Side-chain requirements for a nanobody directed against TcrA

A phenylalanine on a β-strand marked the centre of the site addressed on the transcriptional regulatory protein TcrA of Gimesia panareensis. With a methionine from a neighbouring helix and further phenylalanines from a loop, it formed a hydrophobic patch bordered by acidic and amide side chains.

The target sequence, possibly one domain of the protein, was: MTTKNNQRPLSKLDDYRVLLVEDDPDSQRQITHYLEQAGANVFVVDNGQAAINMALEATQNGFQFEIILMDIEMPGLTGFEAASQLRSEGYKGNIIAFTAYEEKYCREQSLRAGCDEFISKLANRETILEVIRNHSFQQYLKQRMNRVAKTFFNLD

The binder began as this nanobody: EVQLQASGGGFVQPGGSLRLSCAASGSTSGLYYVGWFRQAPGKEREFVSAIIWNGDGRSYYADSVKGRFTISRDNSKNTVYLQMNSLRAEDTATYYCAPLGGGYPRGGYGYWGQGTQVTVSS

In silico complex, binder last:
Amino acid sequence: MTTKNNQRPLSKLDDYRVLLVEDDPDSQRQITHYLEQAGANVFVVDNGQAAINMALEATQNGFQFEIILMDIEMPGLTGFEAASQLRSEGYKGNIIAFTAYEEKYCREQSLRAGCDEFISKLANRETILEVIRNHSFQQYLKQRMNRVAKTFFNLD
Amino acid sequence: EVQLQASGGGFVQPGGSLRLSCAASGSTSGLYYVGWFRQAPGKEREFVSAIIWNGDGRSYYADSVKGRFTISRDNSKNTVYLQMNSLRAEDTATYYCAPLGGGYPRGGYGYWGQGTQVTVSS
Repeated sequence: MTTKNNQRPLSKLDDYRVLLVEDDPDSQRQITHYLEQAGANVFVVDNGQAAINMALEATQNGFQFEIILMDIEMPGLTGFEAASQLRSEGYKGNIIAFTAYEEKYCREQSLRAGCDEFISKLANRETILEVIRNHSFQQYLKQRMNRVAKTFFNLD
Repeated sequence: EVQLQASGGGFVQPGGSLRLSCAASGSTSGLYYVGWFRQAPGKEREFVSAIIWNGDGRSYYADSVKGRFTISRDNSKNTVYLQMNSLRAEDTATYYCAPLGGGYPRGGYGYWGQGTQVTVSS
């Protein structure tokens, strides 16, 4: 069966821009490696304020991260506080909480802060990539629908 | 606190080359990345390229310029360069550089300068 159905391969993060917010250098290197092997372009910052600045400054200058992978347990401004501030300032991109906690409470707090999902830091490489792919695919579908609307209805 | 000034634009024929400069002055503490962006009349500003300010020279490119543009940094001059090769008409725009990640006041990126015009035409 020949297909032109525009399905995105679920095994790749081809040229996606990911903002990794992580204060531990070893974790930065490990996660960056996982994501780059899947094709992503990984930007790294090491605290919540830098994450806010980076996400908002990038958006203001005409590009948006497909995913922010936000460490929750950072010194100073927590990942929950950073996500909440991003949403209060109108940030629309995907924010995935990245935490050592797996409790239902952490998921509820992530969603209340404005995260779209969470990933355990104890998860294996495959699980991490799968969650990111699923959210990237959903954002791709949203963007495609918006482009179609702009094309047919001359909307900005 | 930090100020970034783009320069080096000009008129060039299709297929030609041009090198832009982004000179940093003032305090560069808190910079994570320096990005190049461009805006054609009547269009939204778009990302072109970025480079890490301190680090191993990690760099990023928009798909539309990958393979044709090269970003680099000269630490001794506090300057970031954008080498643009194989220029096309669609590269015509005002180019400007902006900080990413910590040195740019919220809502004030236009404060960093007027940019530099690149015009690609036969």

All structures and outcomes here reflect a model's prediction of the interface, and none was measured in a laboratory. Residues are numbered sequentially along each chain, not by an antibody scheme.

In the starting model, binder Tyr33 of CDR1 lay against target Phe43 and Met54, while binder Tyr60 followed the target strand from Asn41 to Phe43. CDR3 met the helix carrying target Met54 and Glu57. In each round, a script made replacements in the working design, meaning the best binder so far. Replaced residues always belong to the binder, and the residues they touched to the target.

Round 1. Glutamate was put in place of Tyr33 and leucine in place of Gly107. The tyrosine had rested on Phe43 and Met54 and hydrogen-bonded to the Val44 backbone, while the glycine had grazed Gln60. The pair was predicted to be strongly deleterious, and no reliable binding mode emerged. A carboxylate probably suited this hydrophobic surface poorly.

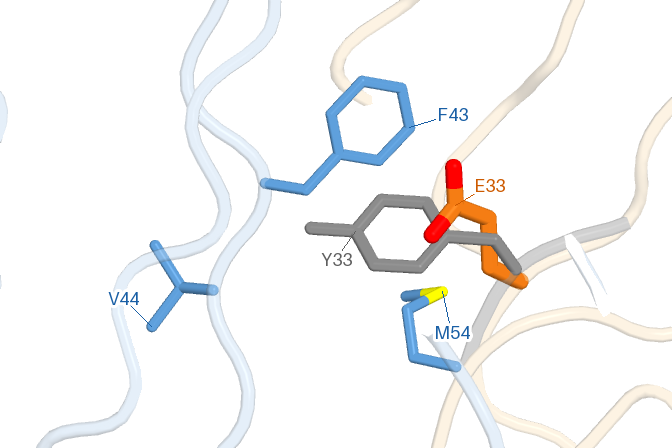
Glutamate in place of Tyr33, overlaid on the earlier pose, with the old side chain gray, the new one orange and target Phe43, Val44 and Met54 blue. In every panel, a dashed line is a polar contact in that particular model; some don't hold up in repeat predictions, and the text doesn't count them.

Round 2. This variant had aspartate in place of Tyr32, phenylalanine in place of Arg58 and glutamate in place of Gly101. Tyr32 had touched Val45 and Ala50 and hydrogen-bonded to Asp46 and Asn47, Arg58 had formed a salt bridge with Glu36, and the Gly101 backbone had bonded to Glu57. The predicted effect was strongly deleterious, leaving the binder's position uncertain. Adding acids and removing a base near target carboxylates may have caused repulsion.

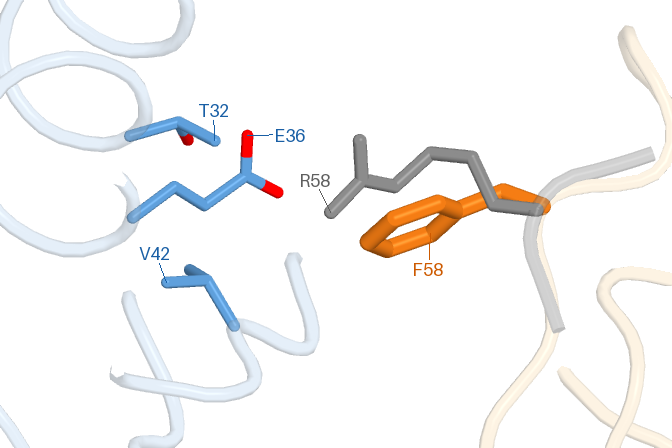
Phenylalanine in place of Arg58, overlaid on the earlier pose beside target Thr32, Glu36 and Val42.

Round 3. Tyrosine went in place of Arg58, methionine in place of Leu100 and lysine in place of Gly102. The arginine had paired with Glu36, the leucine had lain against Met54 and Glu57, and the glycine had brushed Asn53 and Glu57. Together they were predicted to be strongly deleterious. No dependable complex was modelled, and loss of the salt bridge was one possible cause.

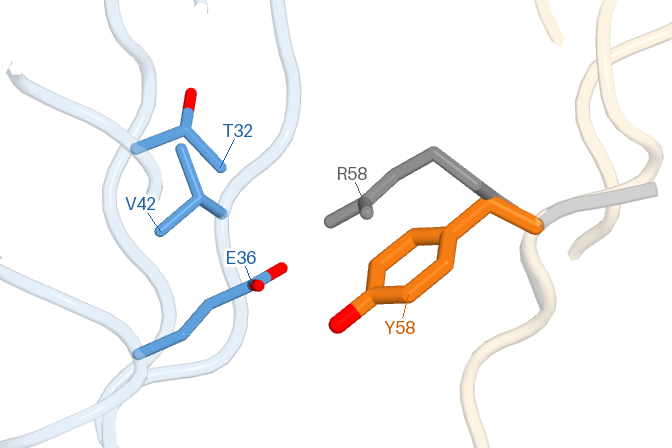
Tyrosine in place of Arg58, superposed on the earlier pose near target Thr32, Glu36 and Val42.

Round 4. CDR3 received methionine in place of Leu100, tyrosine in place of Gly101 and histidine in place of Gly102, a stretch that had met Asn53, Met54 and Glu57. This was predicted to be strongly deleterious, and the binder could not be placed with confidence. Two rings may have been too bulky where glycines had approached the helix.

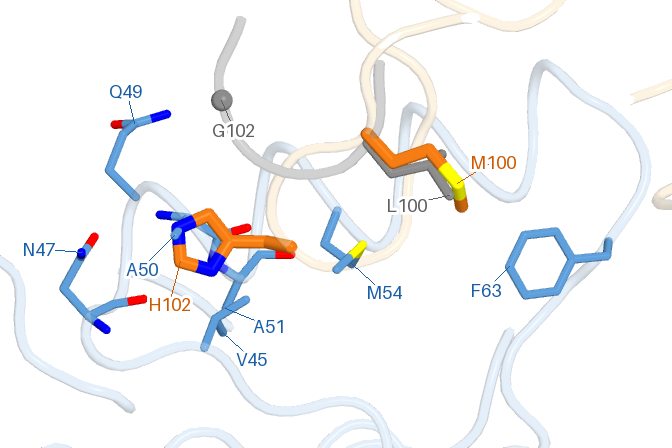
Histidine in place of Gly102 and methionine in place of Leu100, overlaid on the earlier pose near target Ala50, Met54 and Phe63.

Round 5. Tryptophan was put in place of Leu100, threonine in place of Gly103 and lysine in place of Tyr111. The leucine had contacted Met54 and Glu57, the glycine had grazed Glu57, and the tyrosine had lacked a stable partner. The combination was predicted to be beneficial and became the working design. Trp100 spanned target Phe43, Met54, Ala58, Phe63 and Phe65 and hydrogen-bonded to the Met54 backbone. Thr103 lightly touched Asn47, Gln49, Ala50 and Asn53, while Lys111 made no lasting contact. Binder Gly102 and Tyr104 gained backbone hydrogen bonds to target Asn53, and Tyr104 also bonded to Glu57, although binder Ala50 lost contact with Phe43. The broad indole probably filled the hydrophobic patch better than leucine, but its contribution was not isolated.

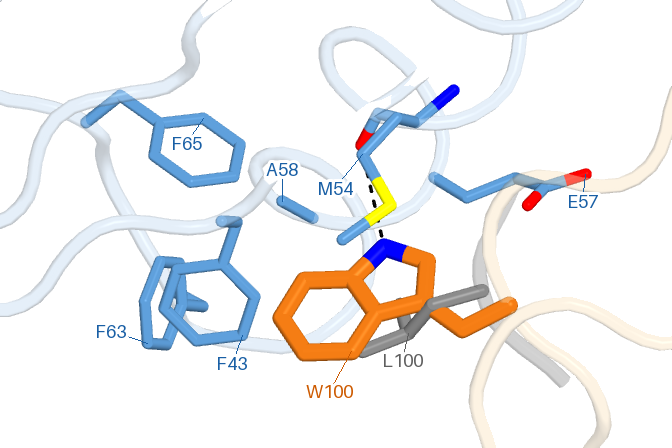
Tryptophan in place of Leu100, among target Phe43, Met54, Glu57, Ala58, Phe63 and Phe65.

Round 6. The variant carried asparagine in place of Tyr32, histidine in place of Arg58 and phenylalanine in place of Gly101. The old residues had bonded, respectively, to Asp46 and Asn47, to Glu36, and to Glu57. These replacements were predicted to be strongly deleterious, with no settled pose. Lost polar contacts or crowding at the helix could have been responsible.

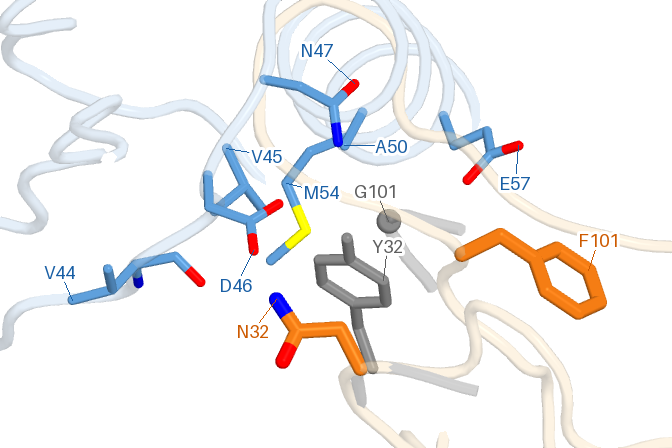
Asparagine in place of Tyr32 and phenylalanine in place of Gly101, overlaid on the earlier pose near target Asp46, Asn47, Met54 and Glu57.

Round 7. Aspartate went in place of both Gly101 and Thr103, and serine in place of Arg106. Gly101 had bonded to Glu57, Thr103 had skimmed the surface around Ala50, and Arg106 had formed a salt bridge with Glu89. A strongly deleterious effect was predicted, and no reliable placement was found. The more negative loop was probably ill matched to this acidic region.

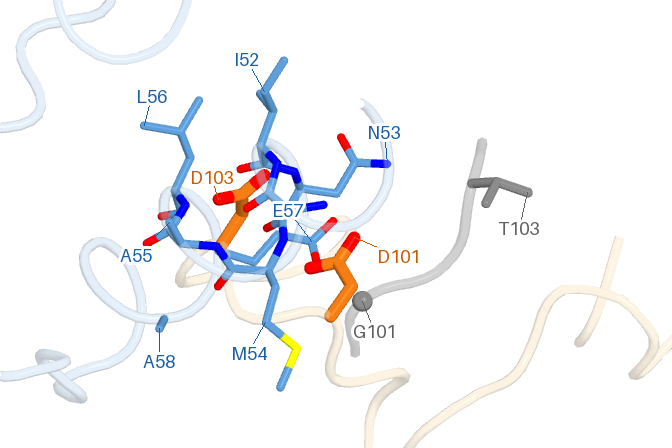
Aspartate in place of Gly101 and Thr103, superposed on the earlier pose beside target Asn53, Met54 and Glu57.

Round 8. Arginine was tried in place of Tyr33, which had covered Phe43 and Met54, with leucine in place of Tyr104, which had hydrogen-bonded to Asn53 and Glu57. The pair was predicted to be strongly deleterious and yielded no trustworthy pose. As in round 1, a charge against the hydrophobic patch was a plausible cause.

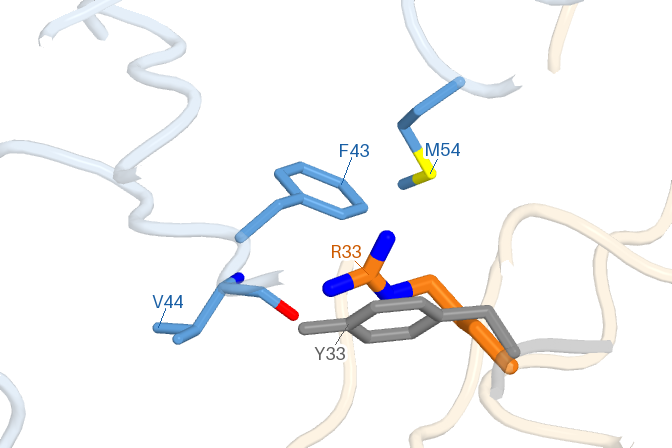
Arginine in place of Tyr33, overlaid on the earlier pose at target Phe43, Val44 and Met54.

Round 9. Alanine was put in place of Gly102, whose backbone had bonded to Asn53, and isoleucine in place of Thr103, which had grazed Asn47, Gln49, Ala50 and Asn53. The pair was predicted to be strongly beneficial, and both were carried forward. Ala102 kept the backbone bond and Ile103 settled against target Gln49 and Ala50, although binder Tyr104 lost its hydrogen bonds to Asn53 and Glu57. Alanine, which permits fewer backbone conformations than glycine, may have steadied the loop, and closer packing at position 103 may also have helped.

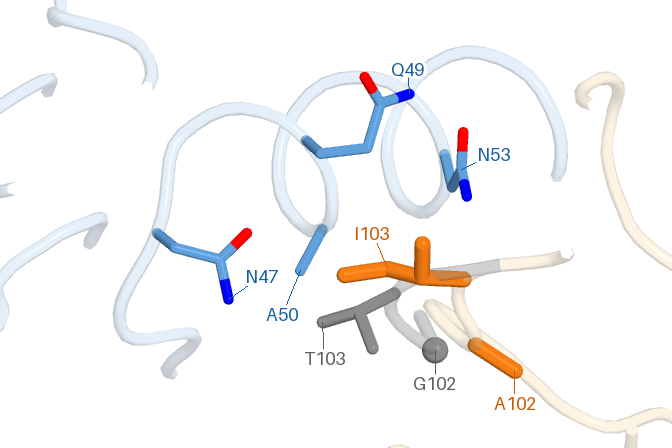
Isoleucine in place of Thr103 and alanine in place of Gly102, with target Asn47, Gln49, Ala50 and Asn53.

Round 10. This variant had aspartate in place of Gly57, threonine in place of Ile103 and arginine in place of Tyr109. The glycine had lacked a stable partner, the isoleucine had touched Gln49 and Ala50, and the tyrosine had lain across Asn53, Leu56, Glu57 and Gln60. The set was predicted to be strongly deleterious. Thr103 kept the isoleucine's partners, Arg109 touched Asn53 and Glu57 and formed a salt bridge with Glu89, and binder Asp57 made no lasting contact. These contacts did not explain so large a loss.

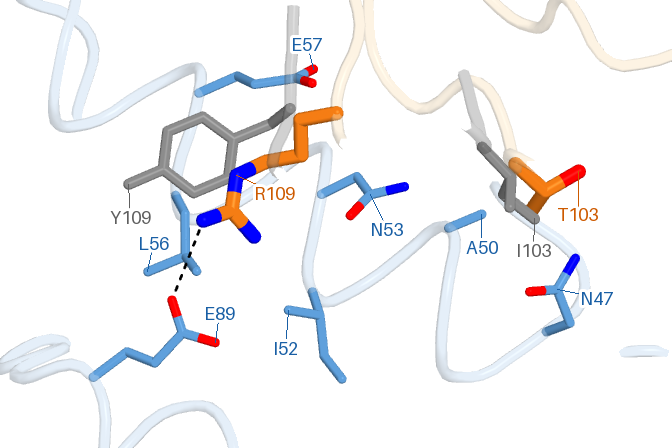
Arginine in place of Tyr109 and threonine in place of Ile103, with target Ala50, Asn53, Leu56, Glu57 and Glu89.

Round 11. Phenylalanine went in place of Tyr32, leucine in place of Tyr33 and serine in place of Gly101. The tyrosines had hydrogen-bonded to Asp46, Asn47 and the Val44 backbone, and the glycine to Glu57. The predicted effect was strongly deleterious, with no well-defined complex. Both CDR1 replacements were hydrophobic but lacked hydroxyls, suggesting that those bonds mattered, though the serine could equally have interfered.

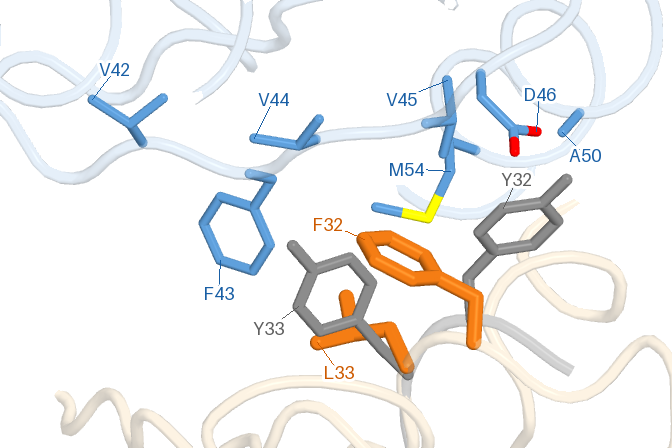
Phenylalanine in place of Tyr32 and leucine in place of Tyr33, overlaid on the earlier pose near target Phe43, Val44, Asp46 and Met54.

Round 12. Asparagine was tried in place of Tyr109, which had covered Asn53, Leu56, Glu57 and Gln60, with glutamate in place of Gly110, whose backbone had bonded to Glu57. They were predicted to be strongly deleterious. Neither new residue held a stable contact, and binder Ile103 lost target Ala50. A shorter side chain and an acid near target Glu57 probably loosened the loop.

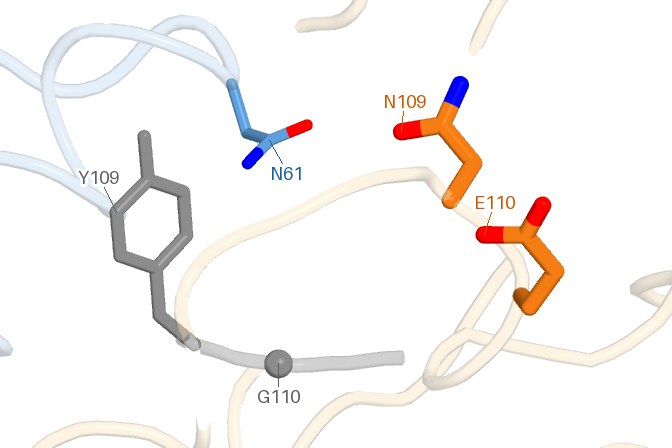
Asparagine in place of Tyr109 and glutamate in place of Gly110, with target Asn61 and the old binder overlaid on the new pose.

Round 13. Valine was put in place of Ile103, which had rested on Gln49 and Ala50, and leucine in place of Tyr104, which had only grazed Glu57. This pair was predicted to be strongly deleterious. Val103 merely brushed Asn53, and Leu104 brushed Asn53 and Glu57. Lost packing may have contributed, but similarly sized threonine had retained it in round 10, so the tyrosine may have been supporting the loop.

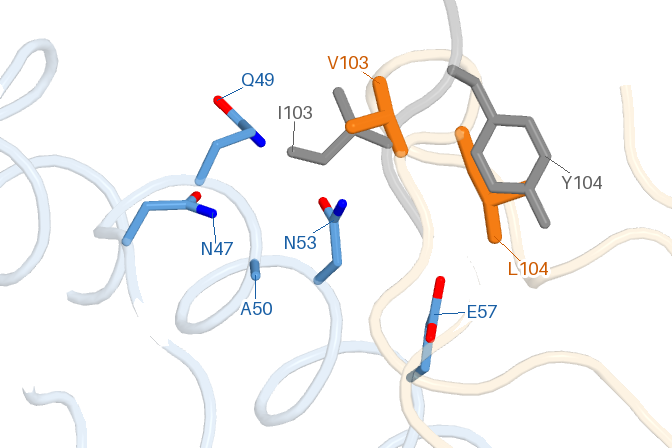
Valine in place of Ile103 and leucine in place of Tyr104, with target Gln49, Ala50, Asn53 and Glu57.

Round 14. The variant carried glycine in place of Tyr33, threonine in place of Ile103 and leucine in place of Gly110. Their former partners included, respectively, Phe43 and Met54, Gln49 and Ala50, and Glu57. The combination was predicted to be strongly deleterious, and the binding mode became uncertain. Removing the tyrosine ring probably left part of the hydrophobic patch uncovered.

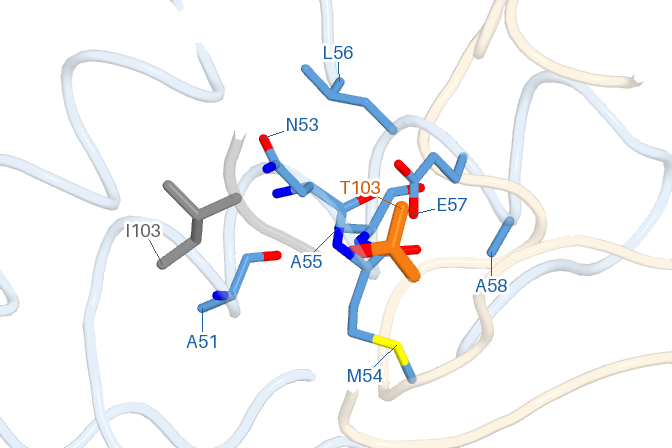
Threonine in place of Ile103, superposed on the earlier pose near target Asn53, Met54 and Glu57.

Round 15. Glutamate went in place of Tyr33, histidine in place of Arg58 and threonine in place of Pro99. The tyrosine had contacted Phe43, Val44 and Met54, the arginine Glu36, and the proline, faintly, Glu57. A strongly deleterious effect was predicted, without a dependable pose. Disturbing both the aromatic packing and the salt bridge was the likely reason.

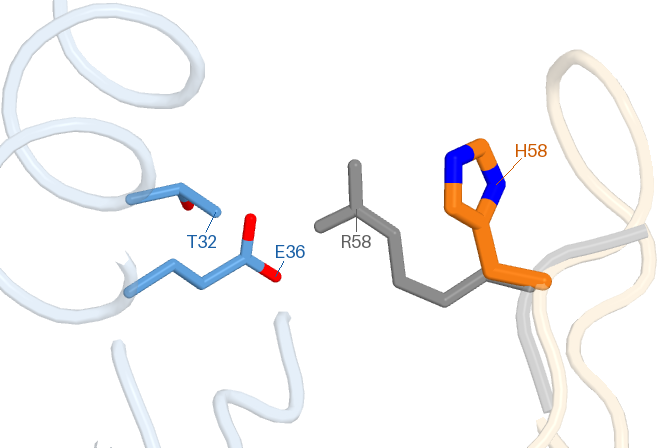
Histidine in place of Arg58, overlaid on the earlier pose beside target Thr32 and Glu36.

Round 16. Isoleucine was tried in place of Tyr33, which had met Phe43, Val44 and Met54, with lysine in place of Tyr109, which had lain along the helix around Glu57. The pair was predicted to be strongly deleterious and could not be positioned reliably. Hydrophobicity alone seemed insufficient at binder position 33, although the lysine's share was unknown.

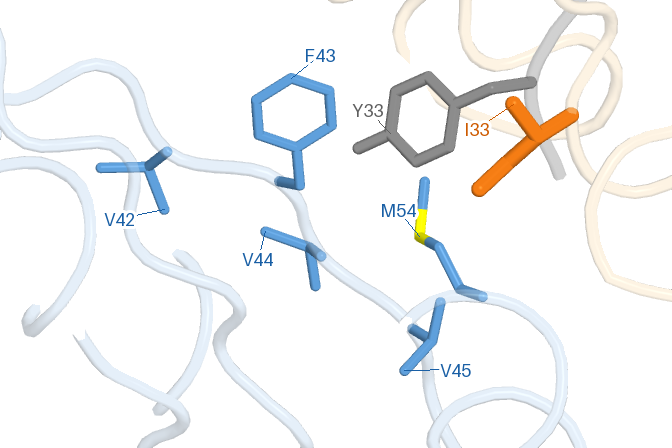
Isoleucine in place of Tyr33, with target Phe43, Val44, Val45 and Met54.

Round 17. Asparagine was put in place of Gly101, whose backbone had bonded to Glu57, and serine in place of Ile103, which had touched Gln49 and Ala50. The predicted effect was strongly deleterious, leaving no convincing pose. Position 101 may have lacked room for a side chain, and serine may have offered too little packing surface.

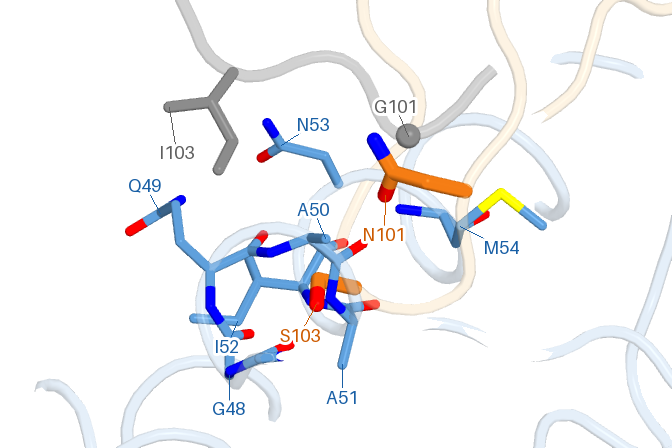
Serine in place of Ile103 and asparagine in place of Gly101, overlaid on the earlier pose near target Gln49, Ala50, Asn53 and Met54.

Round 18. This variant had proline in place of Ile52, threonine in place of Ile103 and arginine in place of Tyr109. Binder Ile52 had lacked a stable partner, Ile103 had touched Gln49 and Ala50, and Tyr109 had covered Asn53, Leu56, Glu57 and Gln60. The set was predicted to be beneficial and became the working design. Thr103 retained its predecessor's packing, while Arg109 lay against Asn53 and Glu57 and formed a salt bridge with Glu89. Pro52 made no lasting contact, yet target Glu36 gained packing from binder Arg58 and a hydrogen bond from binder Tyr60. Round 10 had shared both CDR3 replacements, so the difference lay in CDR2. Proline may have favourably shaped that loop, the earlier aspartate may have disturbed it, or both.

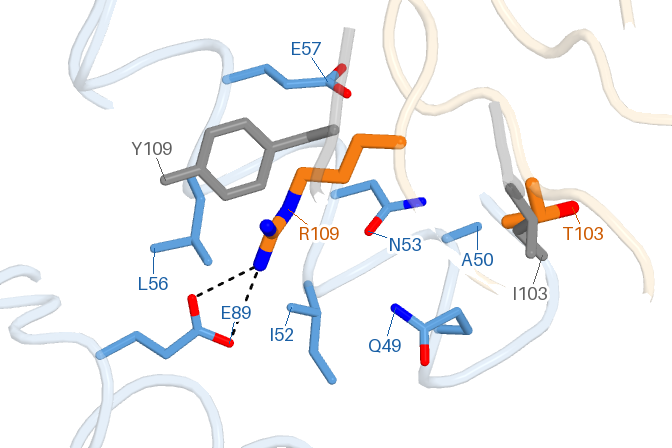
Arginine in place of Tyr109 and threonine in place of Ile103, with target Gln49, Ala50, Asn53, Glu57 and Glu89.

The design from round 18 was the best overall, with a confidently modelled interface and a large predicted improvement over the start. It differed from the starting nanobody by Pro52, Trp100, Ala102, Thr103, Arg109 and Lys111.

Its sequence was: EVQLQASGGGFVQPGGSLRLSCAASGSTSGLYYVGWFRQAPGKEREFVSAIPWNGDGRSYYADSVKGRFTISRDNSKNTVYLQMNSLRAEDTATYYCAPWGATYPRGGRGKWGQGTQVTVSS

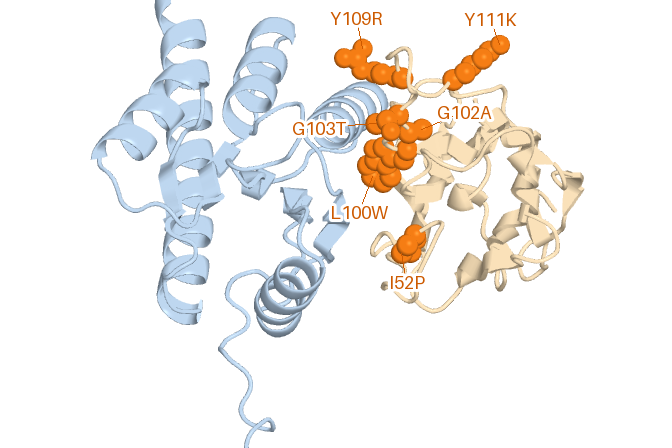
The whole final complex, with the target pale blue, the binder pale orange and side chains differing from the start as orange spheres.

The predictions favoured a binder that covered the hydrophobic patch with aromatic side chains able to hydrogen-bond to the target backbone. Binder Tyr33, Tyr60 and Trp100 all did so around target Phe43. At the polar rim, they favoured binder Tyr32 against target Asp46 and Asn47, and binder Arg58 against target Glu36. Along the helix, the preferred CDR3 had glycine at 101, alanine at 102, isoleucine or threonine at 103 and tyrosine at 104. Position 109 held either tyrosine or, in the company of Pro52, an arginine reaching target Glu89.

The predictions disfavoured added acids in the binder's loops, and every variant that replaced binder Tyr32, Tyr33, Arg58, Gly101, Tyr104 or Gly110. Because replacements were always made in groups, these preferences describe combinations more securely than single residues.